Mutating a minibinder against a HEPN domain-containing protein from an Acidobacteriota bacterium

Target sequence: MKKLKPQKVDWAQIERFLQSAEKKLASAQKILAFDEEACLQQAYEAMLKASLGFMFSHGFRARSQPGHHIAIIEFVRARIDKKHFGLLTMFDRLRRKRNMALYDDTGFVSRHDAEHALESARRLIEVIRTDVNARKP

Starting binder sequence: SIKEILKEMKRVAEEYEAGISSSSDIVEAKILIREGKKAMDEAEAQEEEEDEDDEEVDLFYNVVQEADDADDEVVLEVVAKLQ

Here is the predicted structure of the unmutated complex.
């Protein structure tokens, strides 16, 4: 695929990405009490880090294009159980919000939106961590 | 620019591999990682593609993402993966 390239599986690298995702999720949980928009942004970053770790665990990297997050999301969608597709739908929704100015004039992210993003990130990270742990030596 | 940041990060990586790095190199590496993250975010919005040279830029993207919130004791080790 033109957006992906083979790379050697490096389990130490993968572990660092998953740990980064889990650290960002914990930070997002703390931020929720103070700033719903910042919480949502951190939940998105957590989903991205976990998805990169997932991609690396399958022996691929994103091509040297400036952060084509769409390719990363679709990589996970193509390889995850379809019962989890709602998590990727939320991931893509958050990607669009990050790339568009839909929230900039009010800074408005409802507490419900932030909680939904946070829970979706938590679930996606758990799915990825479980899958990676089952496949690592 | 991404290529300028990559050039500077490779210099830091070479010094680390040669065993001549210092604590100021950790500070420099963290600045370069932050600049790299910013450059990657800006390029994402533009959907820019380069067909000619993607291997080192691929590594650059991975290194920046890995080092983004790495502890000081591993930052130079991650940057050294550019070698």
């Amino acid at each position: 695929m033109k957006k992906l390239k083979p790379q050697k599986v490096d389990w130490a690298q993968i572990e660092r990405f998953l740990q980064s995702a889990e650290k960002k999720l914990a930070s997002a949980q703390k931020i929720l009490a103070f700033d719903e928009e910042a919480c949502l942004q951190q939940a998105y970053e957590a989903m991205l880090k976990a998805s990169l770790g997932f991609m690396f665990s399958h022996g691929f990297r994103a091509r040297s294009q400036p952060g084509h997050h769409i390719a990363i999301i679709e990589f996970v969608r193509a390889r995850i159980d379809k019962k989890h597709f709602g998590l990727l739908t939320m991931f893509d929704r958050l990607r669009r919000k990050r790339n568009m100015a839909l929230y900039d004039d009010t800074g408005f992210v409802s507490r419900h939106d932030a909680e939904h993003a946070l829970e979706s990130a938590r679930r996606l990270i758990e799915v990825i961590r479980t899958d990676v742990n089952a496949r690592k030596p | 620019s991404i290529k300028e940041i990559l050039k500077e990060m490779k210099r830091v990586a070479e010094e680390y591999e040669a065993g001549i790095s210092s604590s100021s190199d950790i500070v420099e590496a963290k600045i370069l990682i932050r600049e790299g993250k910013k450059a990657m975010d800006e390029a994402e919005a533009q959907e820019e593609e380069e067909d000619e040279d993607d291997e080192e830029v691929d590594l650059f993207y991975n290194v920046v993402q890995e080092a983004d919130d790495a502890d000081d004791e591993v930052v130079l080790e991650v940057v050294a993966k550019l070698q």

All structures and binding effects here are computed predictions rather than measurements.

1. The starting binder, our first reference, has no reliable pose, so its loop residue Glu47 and helix 3 residue Glu55 have no assignable partners. Would E47G/E55D impair recognition of the target? Result: No, predicted recognition stays about steady, and the reference stands. Removing one acid and shortening another leaves the pose unresolved.

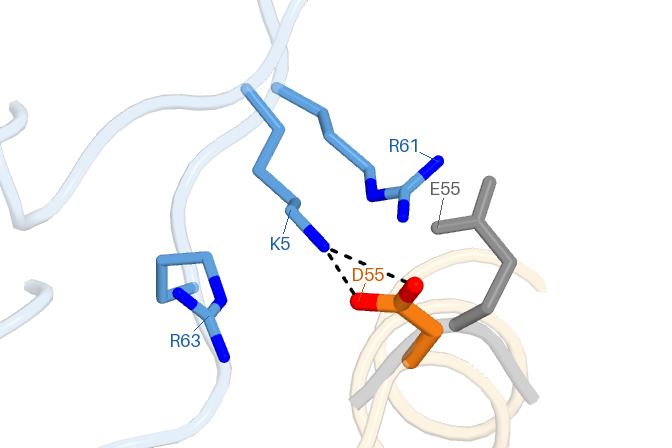
E55D is shown with target Lys5, Arg61 and Arg63, the old side chain in gray, the new in orange and target residues in blue. The close-ups each come from a single predicted structure, whose polar contacts are dashed; the text goes by what most predictions agree on, which may be fewer bonds.

2. E48W/E49N/D69E changes three acidic binder loop residues, also without known partners. Does it make the binder stickier? Result: No, it is predicted to be less sticky and is dropped. With the pose still uncertain, contacts cannot tell us why.

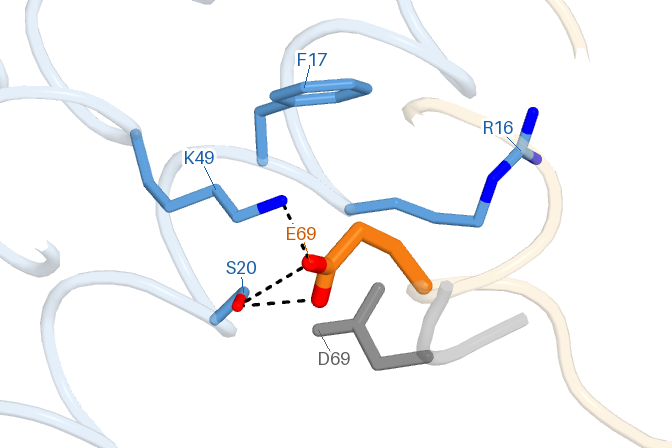
D69E is shown with target Arg16, Phe17, Ser20 and Lys49, the old binder overlaid on the new pose.

3. A43L/A70Q enlarges two binder alanines, in helix 2 and a loop, neither with defined contacts. Does it bring stronger binding than the reference? Result: Yes, stronger binding is predicted, and this becomes the reference. A credible pose emerges, with Leu43 against target Pro66 and Gln70 grazing target Arg16 and Ser20. Leucine on the nonpolar proline ring may provide an anchor, though neither mutation is tested alone.

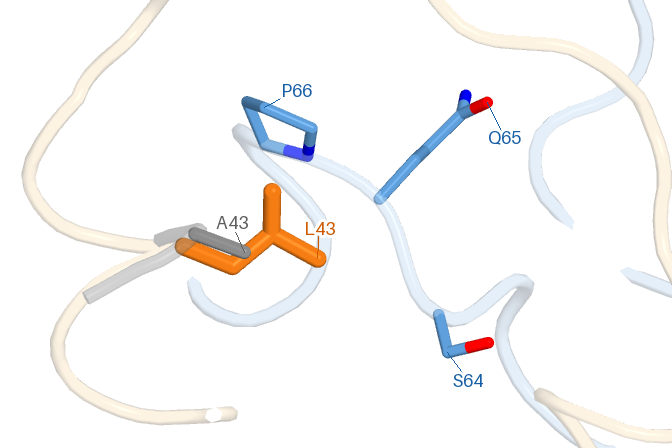
A43L is shown with target Ser64, Gln65 and Pro66.

4. In binder helix 3, Asp58 forms a salt bridge with target Arg61 and hydrogen bonds with Ser64, while Asn62 bonds to target Gln7 and touches Phe56. Would D58N/N62G impair recognition? Result: Yes, predicted recognition suffers greatly, and the mutant is dropped. The pose becomes unreliable. Lost charge, lost side-chain contacts and a helix loosened by glycine could each contribute.

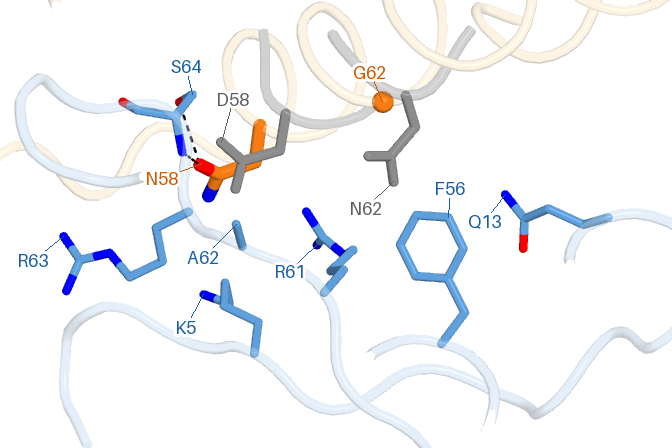
D58N/N62G is shown with target residues including Phe56, Arg61, Arg63 and Ser64.

5. Binder loop residue Asp68 pairs with target Lys24 and Lys49. Does D68M make the binder stickier? Result: No, it is predicted to be less sticky, so aspartate stays. No dependable pose remains, probably because neutral methionine cannot replace an acid between two positive charges.

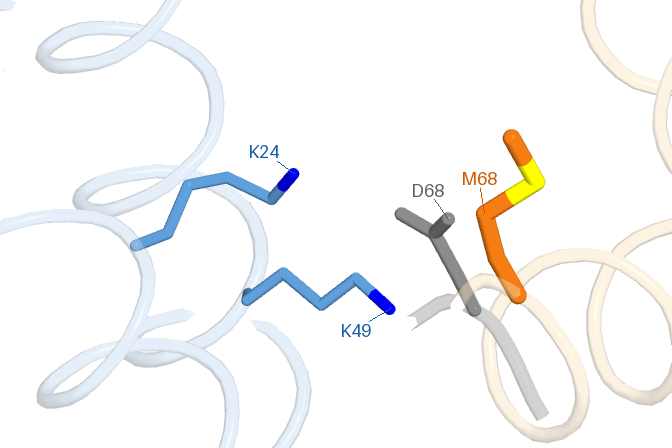
D68M is shown with target Lys24 and Lys49.

6. Binder Leu43 rests on target Pro66, which binder Glu47 only brushes. Does L43F/E47M strengthen binding? Result: No, modelled binding weakens, and we keep the reference. The binder's placement is again uncertain. A rigid aromatic ring may fit less well than leucine, or the lost acid may matter.

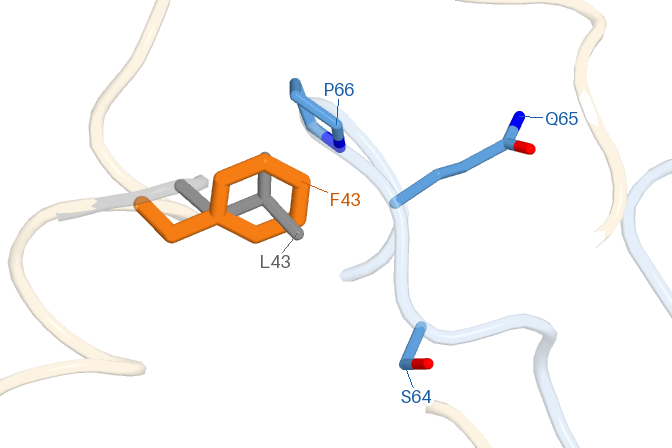
L43F is shown with target Ser64, Gln65 and Pro66.

7. Glu66, in binder helix 3, hydrogen-bonds to target Gln13, lies against Phe17 and forms a salt bridge with Arg16. Would E66R impair recognition? Result: Yes, predicted recognition is severely impaired, so glutamate stays. The mutant has no settled pose. Reversing the charge likely turns attraction to target Arg16 into repulsion.

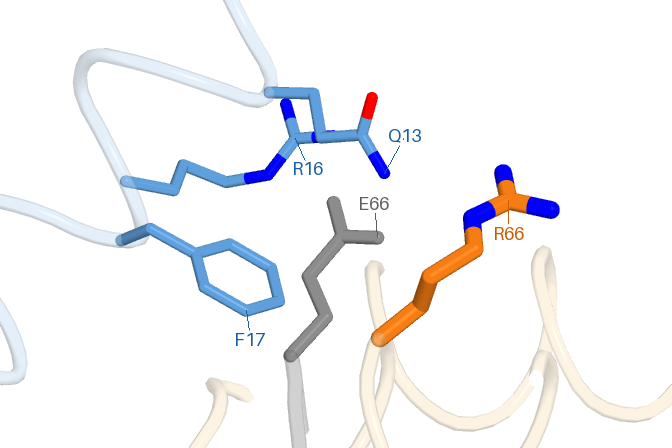
E66R is shown with target Gln13, Arg16 and Phe17.

8. Met40, in binder helix 2, touches target Ser64. Gln65, in helix 3, contacts target Phe17 and Leu52 and hydrogen-bonds to Lys49. Is M40F/Q65H stickier? Result: Yes, it is predicted to be stickier and becomes the reference. Phe40 only skims target Ser64 and His68, while His65 retains target Phe17 and a backbone bond to Lys49. The benefit may be indirect: binder Glu44 gains bonds to target Gly67 and Arg95, and binder Asp41 no longer sits close to the like charge of target Glu45.

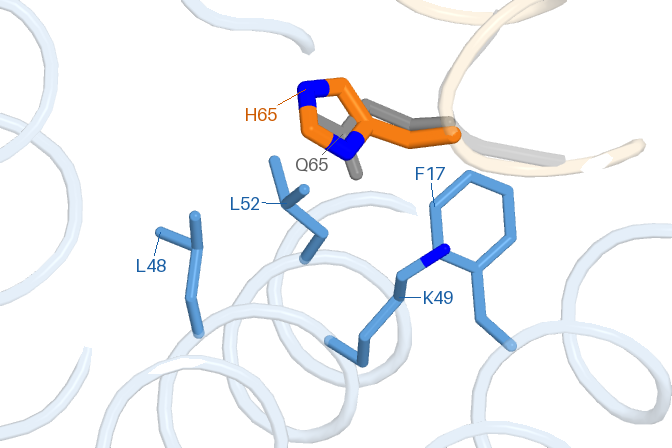
Q65H is shown with target Phe17, Leu48, Lys49 and Leu52.

9. Binder Asp58 still holds target Arg61 and Ser64. Does D58L alone bring stronger binding? Result: No, computed binding weakens, and the reference stands. Leucine touches target Lys5, Arg63 and Ser64 but cannot make the carboxylate's salt bridge or hydrogen bonds. New salt bridges from binder Glu55 to target Lys5 and Arg61 apparently do not compensate.

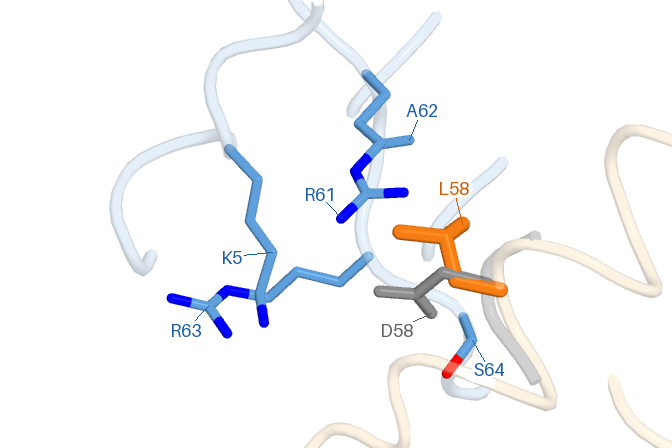
D58L is shown with target Lys5, Arg61, Ala62, Arg63 and Ser64.

10. Glu44, in binder helix 2, bonds to the target backbone from Gly67 to His69 and pairs with Arg95. Binder Glu66 engages target Gln13 and Arg16. Would E44D/E66Q impair recognition? Result: Yes, predicted recognition falls sharply, and the mutant is dropped. Asp44 keeps the backbone bonds but loses target Arg95. Gln66 still touches target Arg16 and Phe17, without the salt bridge or the bond to Gln13. Losing the charge at 66 is a plausible cause, consistent with E66R, but is not isolated here.

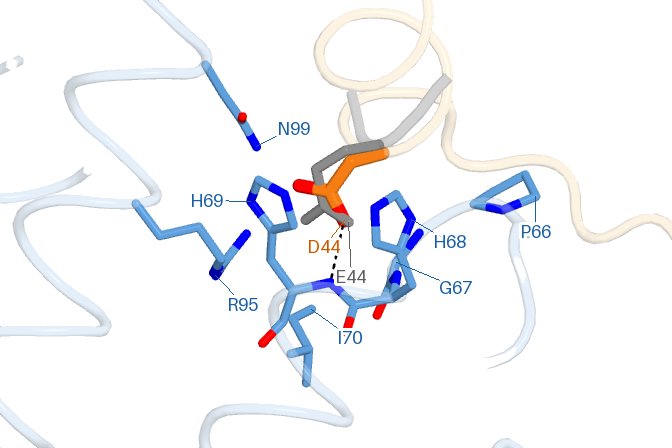
E44D is shown with target residues including Gly67, His68, His69 and Arg95.

11. E44G removes that same binder side chain entirely, with its bonds to the target backbone and Arg95. Does this make the binder stickier? Result: Yes, it is predicted to be stickier and becomes the reference. Gly44 bonds backbone to backbone with target His69, binder Leu43 does likewise with target Gly67, and the backbone of binder Ala45 bonds to target Asn99. Glycine probably lets the main chains fit together in a way that neither acid allows.

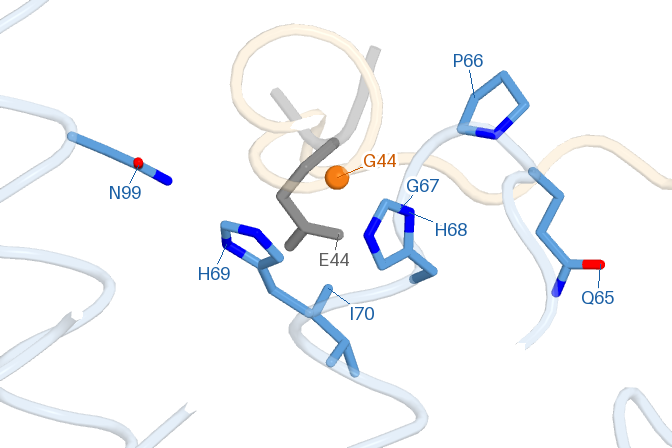
E44G is shown with target residues including Gly67, His68, His69 and Asn99.

12. Glu28 and Glu35, in binder helix 2, make no lasting target contact. Binder loop residue Glu52 touches target Pro66 and bonds through its backbone to Arg63. Does E28T/E35Q/E52L strengthen binding? Result: Yes, stronger binding is predicted, and all three mutations are carried forward. Leu52 keeps the same partners and the other two gain none, so contacts do not explain the gain. Leucine may simply suit the proline surface better.

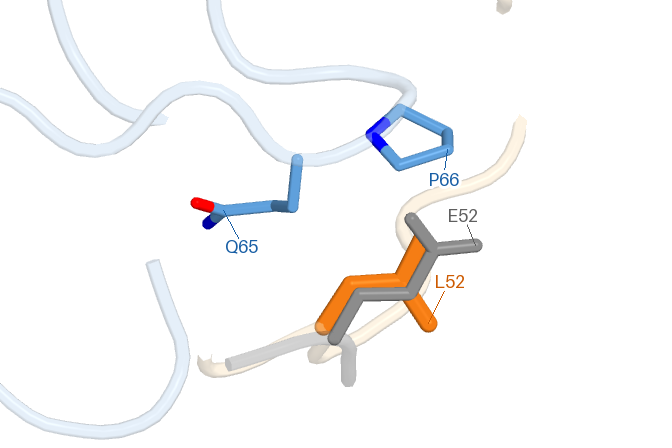
E52L is shown with target Gln65 and Pro66.

13. Binder loop residue Glu50 shares a backbone bond with target Pro66. Binder Asp58 holds target Arg61, Arg63 and Ser64, and binder Asn62 meets target Gln7 and Phe56. Would E50D/D58L/N62E impair recognition? Result: Yes, predicted recognition is far poorer, so the reference stays. Asp50 merely grazes target Gln65, Leu58 touches target Pro66, and Glu62 pairs with target Arg61. That new salt bridge seems insufficient to offset the losses, including those of D58L, already unfavorable alone.

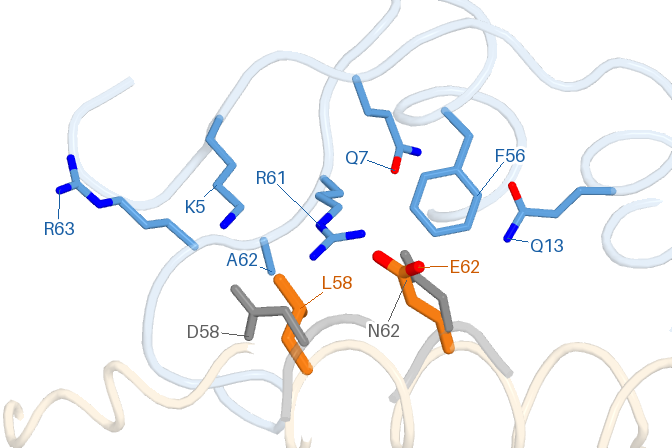
D58L/N62E is shown with target residues including Gln7, Phe56, Arg61 and Arg63.

14. Lys37, in binder helix 2, forms a salt bridge with target Glu45 and lies near target Lys24. Is K37L stickier? Result: Yes, it is predicted to be stickier and becomes the reference. Leu37 has no persistent partner, while binder His65 gains a hydrogen bond to target Lys49 and contact with target Leu52. Relieving repulsion between lysines may outweigh the lost salt bridge.

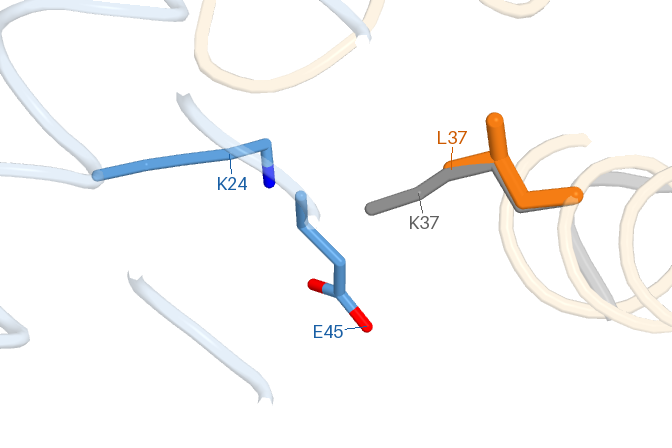
K37L is shown with target Lys24 and Glu45.

15. Binder Leu43 lies against target Gln65 and Pro66 and shares a backbone bond with Gly67, while binder Asp58 bonds to target Arg63 and Ser64. Does L43F/D58G bring stronger binding? Result: No, modelled binding weakens greatly, and the mutant is dropped. Phe43 keeps the packing but loses the backbone bond, and Gly58 hardly reaches the target. Both positions probably contribute, though their shares cannot be separated.

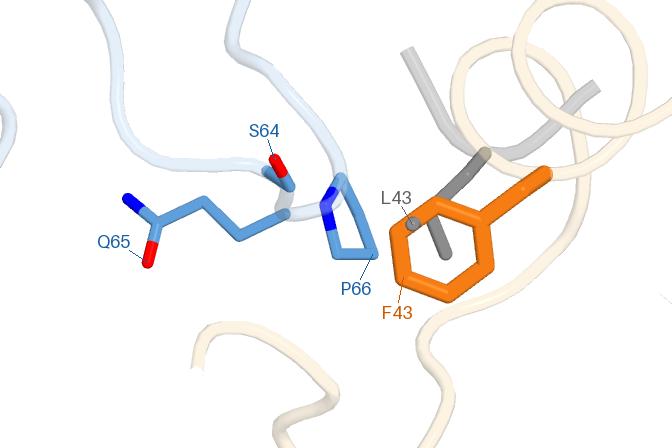
L43F is shown with target Ser64, Gln65 and Pro66.

16. Val78, in binder helix 4, rests against target Arg16. Would V78I impair recognition? Result: No, predicted recognition holds about steady, and the reference is unchanged. Isoleucine meets the same arginine, so its extra carbon seems to add little. Binder His65 and Gln70 lose hydrogen bonds without evident net cost.

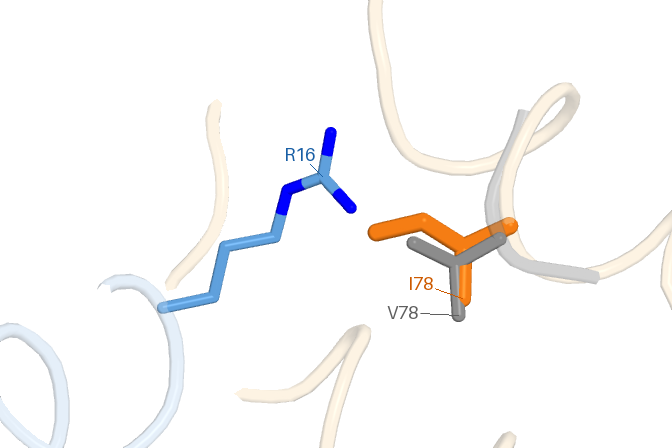
V78I is shown with target Arg16.

17. S24G/V78I combines that mutation beside target Arg16 with one at binder Ser24, a helix 2 residue without stable target contact. Is this mutant stickier? Result: No, it is predicted to be about equally sticky and is not kept. Gly24 gains no partner and Ile78 again touches target Arg16, suggesting an essentially unchanged interface.

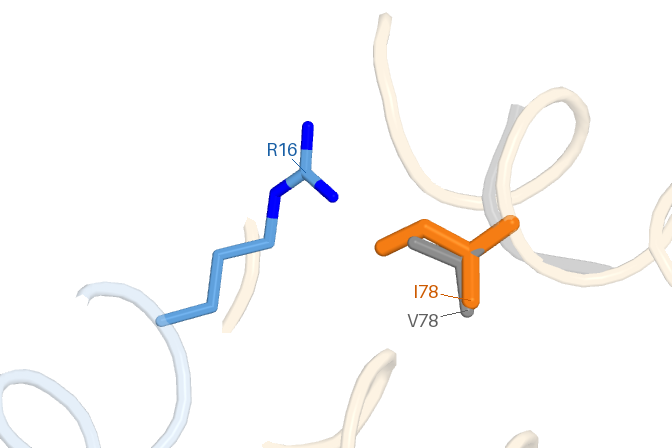
V78I, from S24G/V78I, is shown with target Arg16.

The best design is mutant 14, carrying E28T/E35Q/K37L/M40F/A43L/E44G/E52L/Q65H/A70Q. It has a confidently modelled interface and is predicted to bind far better than the start.

Final sequence: SIKEILKEMKRVAEEYEAGISSSSDIVTAKILIRQGLKAFDELGAQEEEEDLDDEEVDLFYNVVHEADDQDDEVVLEVVAKLQ

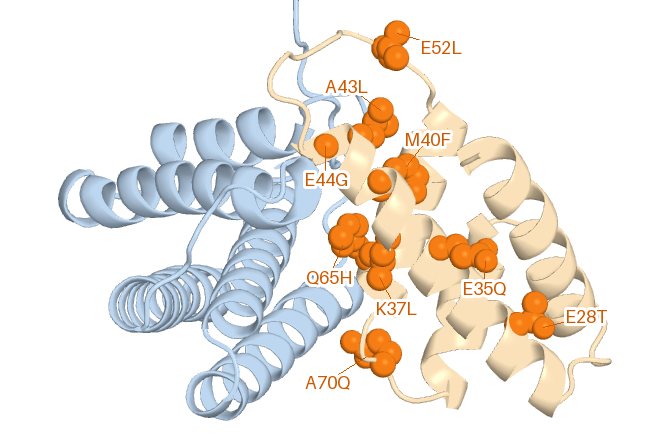
The final complex is shown with the target in pale blue, the binder in pale orange and side chains that differ from the start as orange spheres.

What, then, does this target want? The predictions favor acids facing its basic residues: binder Asp58 at target Arg63 and Ser64, binder Glu66 at target Arg16 and Gln13, and binder Asp68 between target Lys24 and Lys49. They also favor a close fit along target Pro66 to His69, with leucine at binder position 43 against the proline and glycine at 44 allowing backbone hydrogen bonds. Binder Phe40, Leu52, His65 and Gln70 add contacts, though each arrived with other mutations. Binder Tyr61, never varied, lies against target Leu52 and hydrogen-bonds to target His68.

The predictions disfavor removing the acids at binder positions 58, 66 and 68, and placing positive charge at 37 or 66, beside target Lys24 or Arg16. Both mutants with phenylalanine at 43 also fare worse, although neither tests it alone.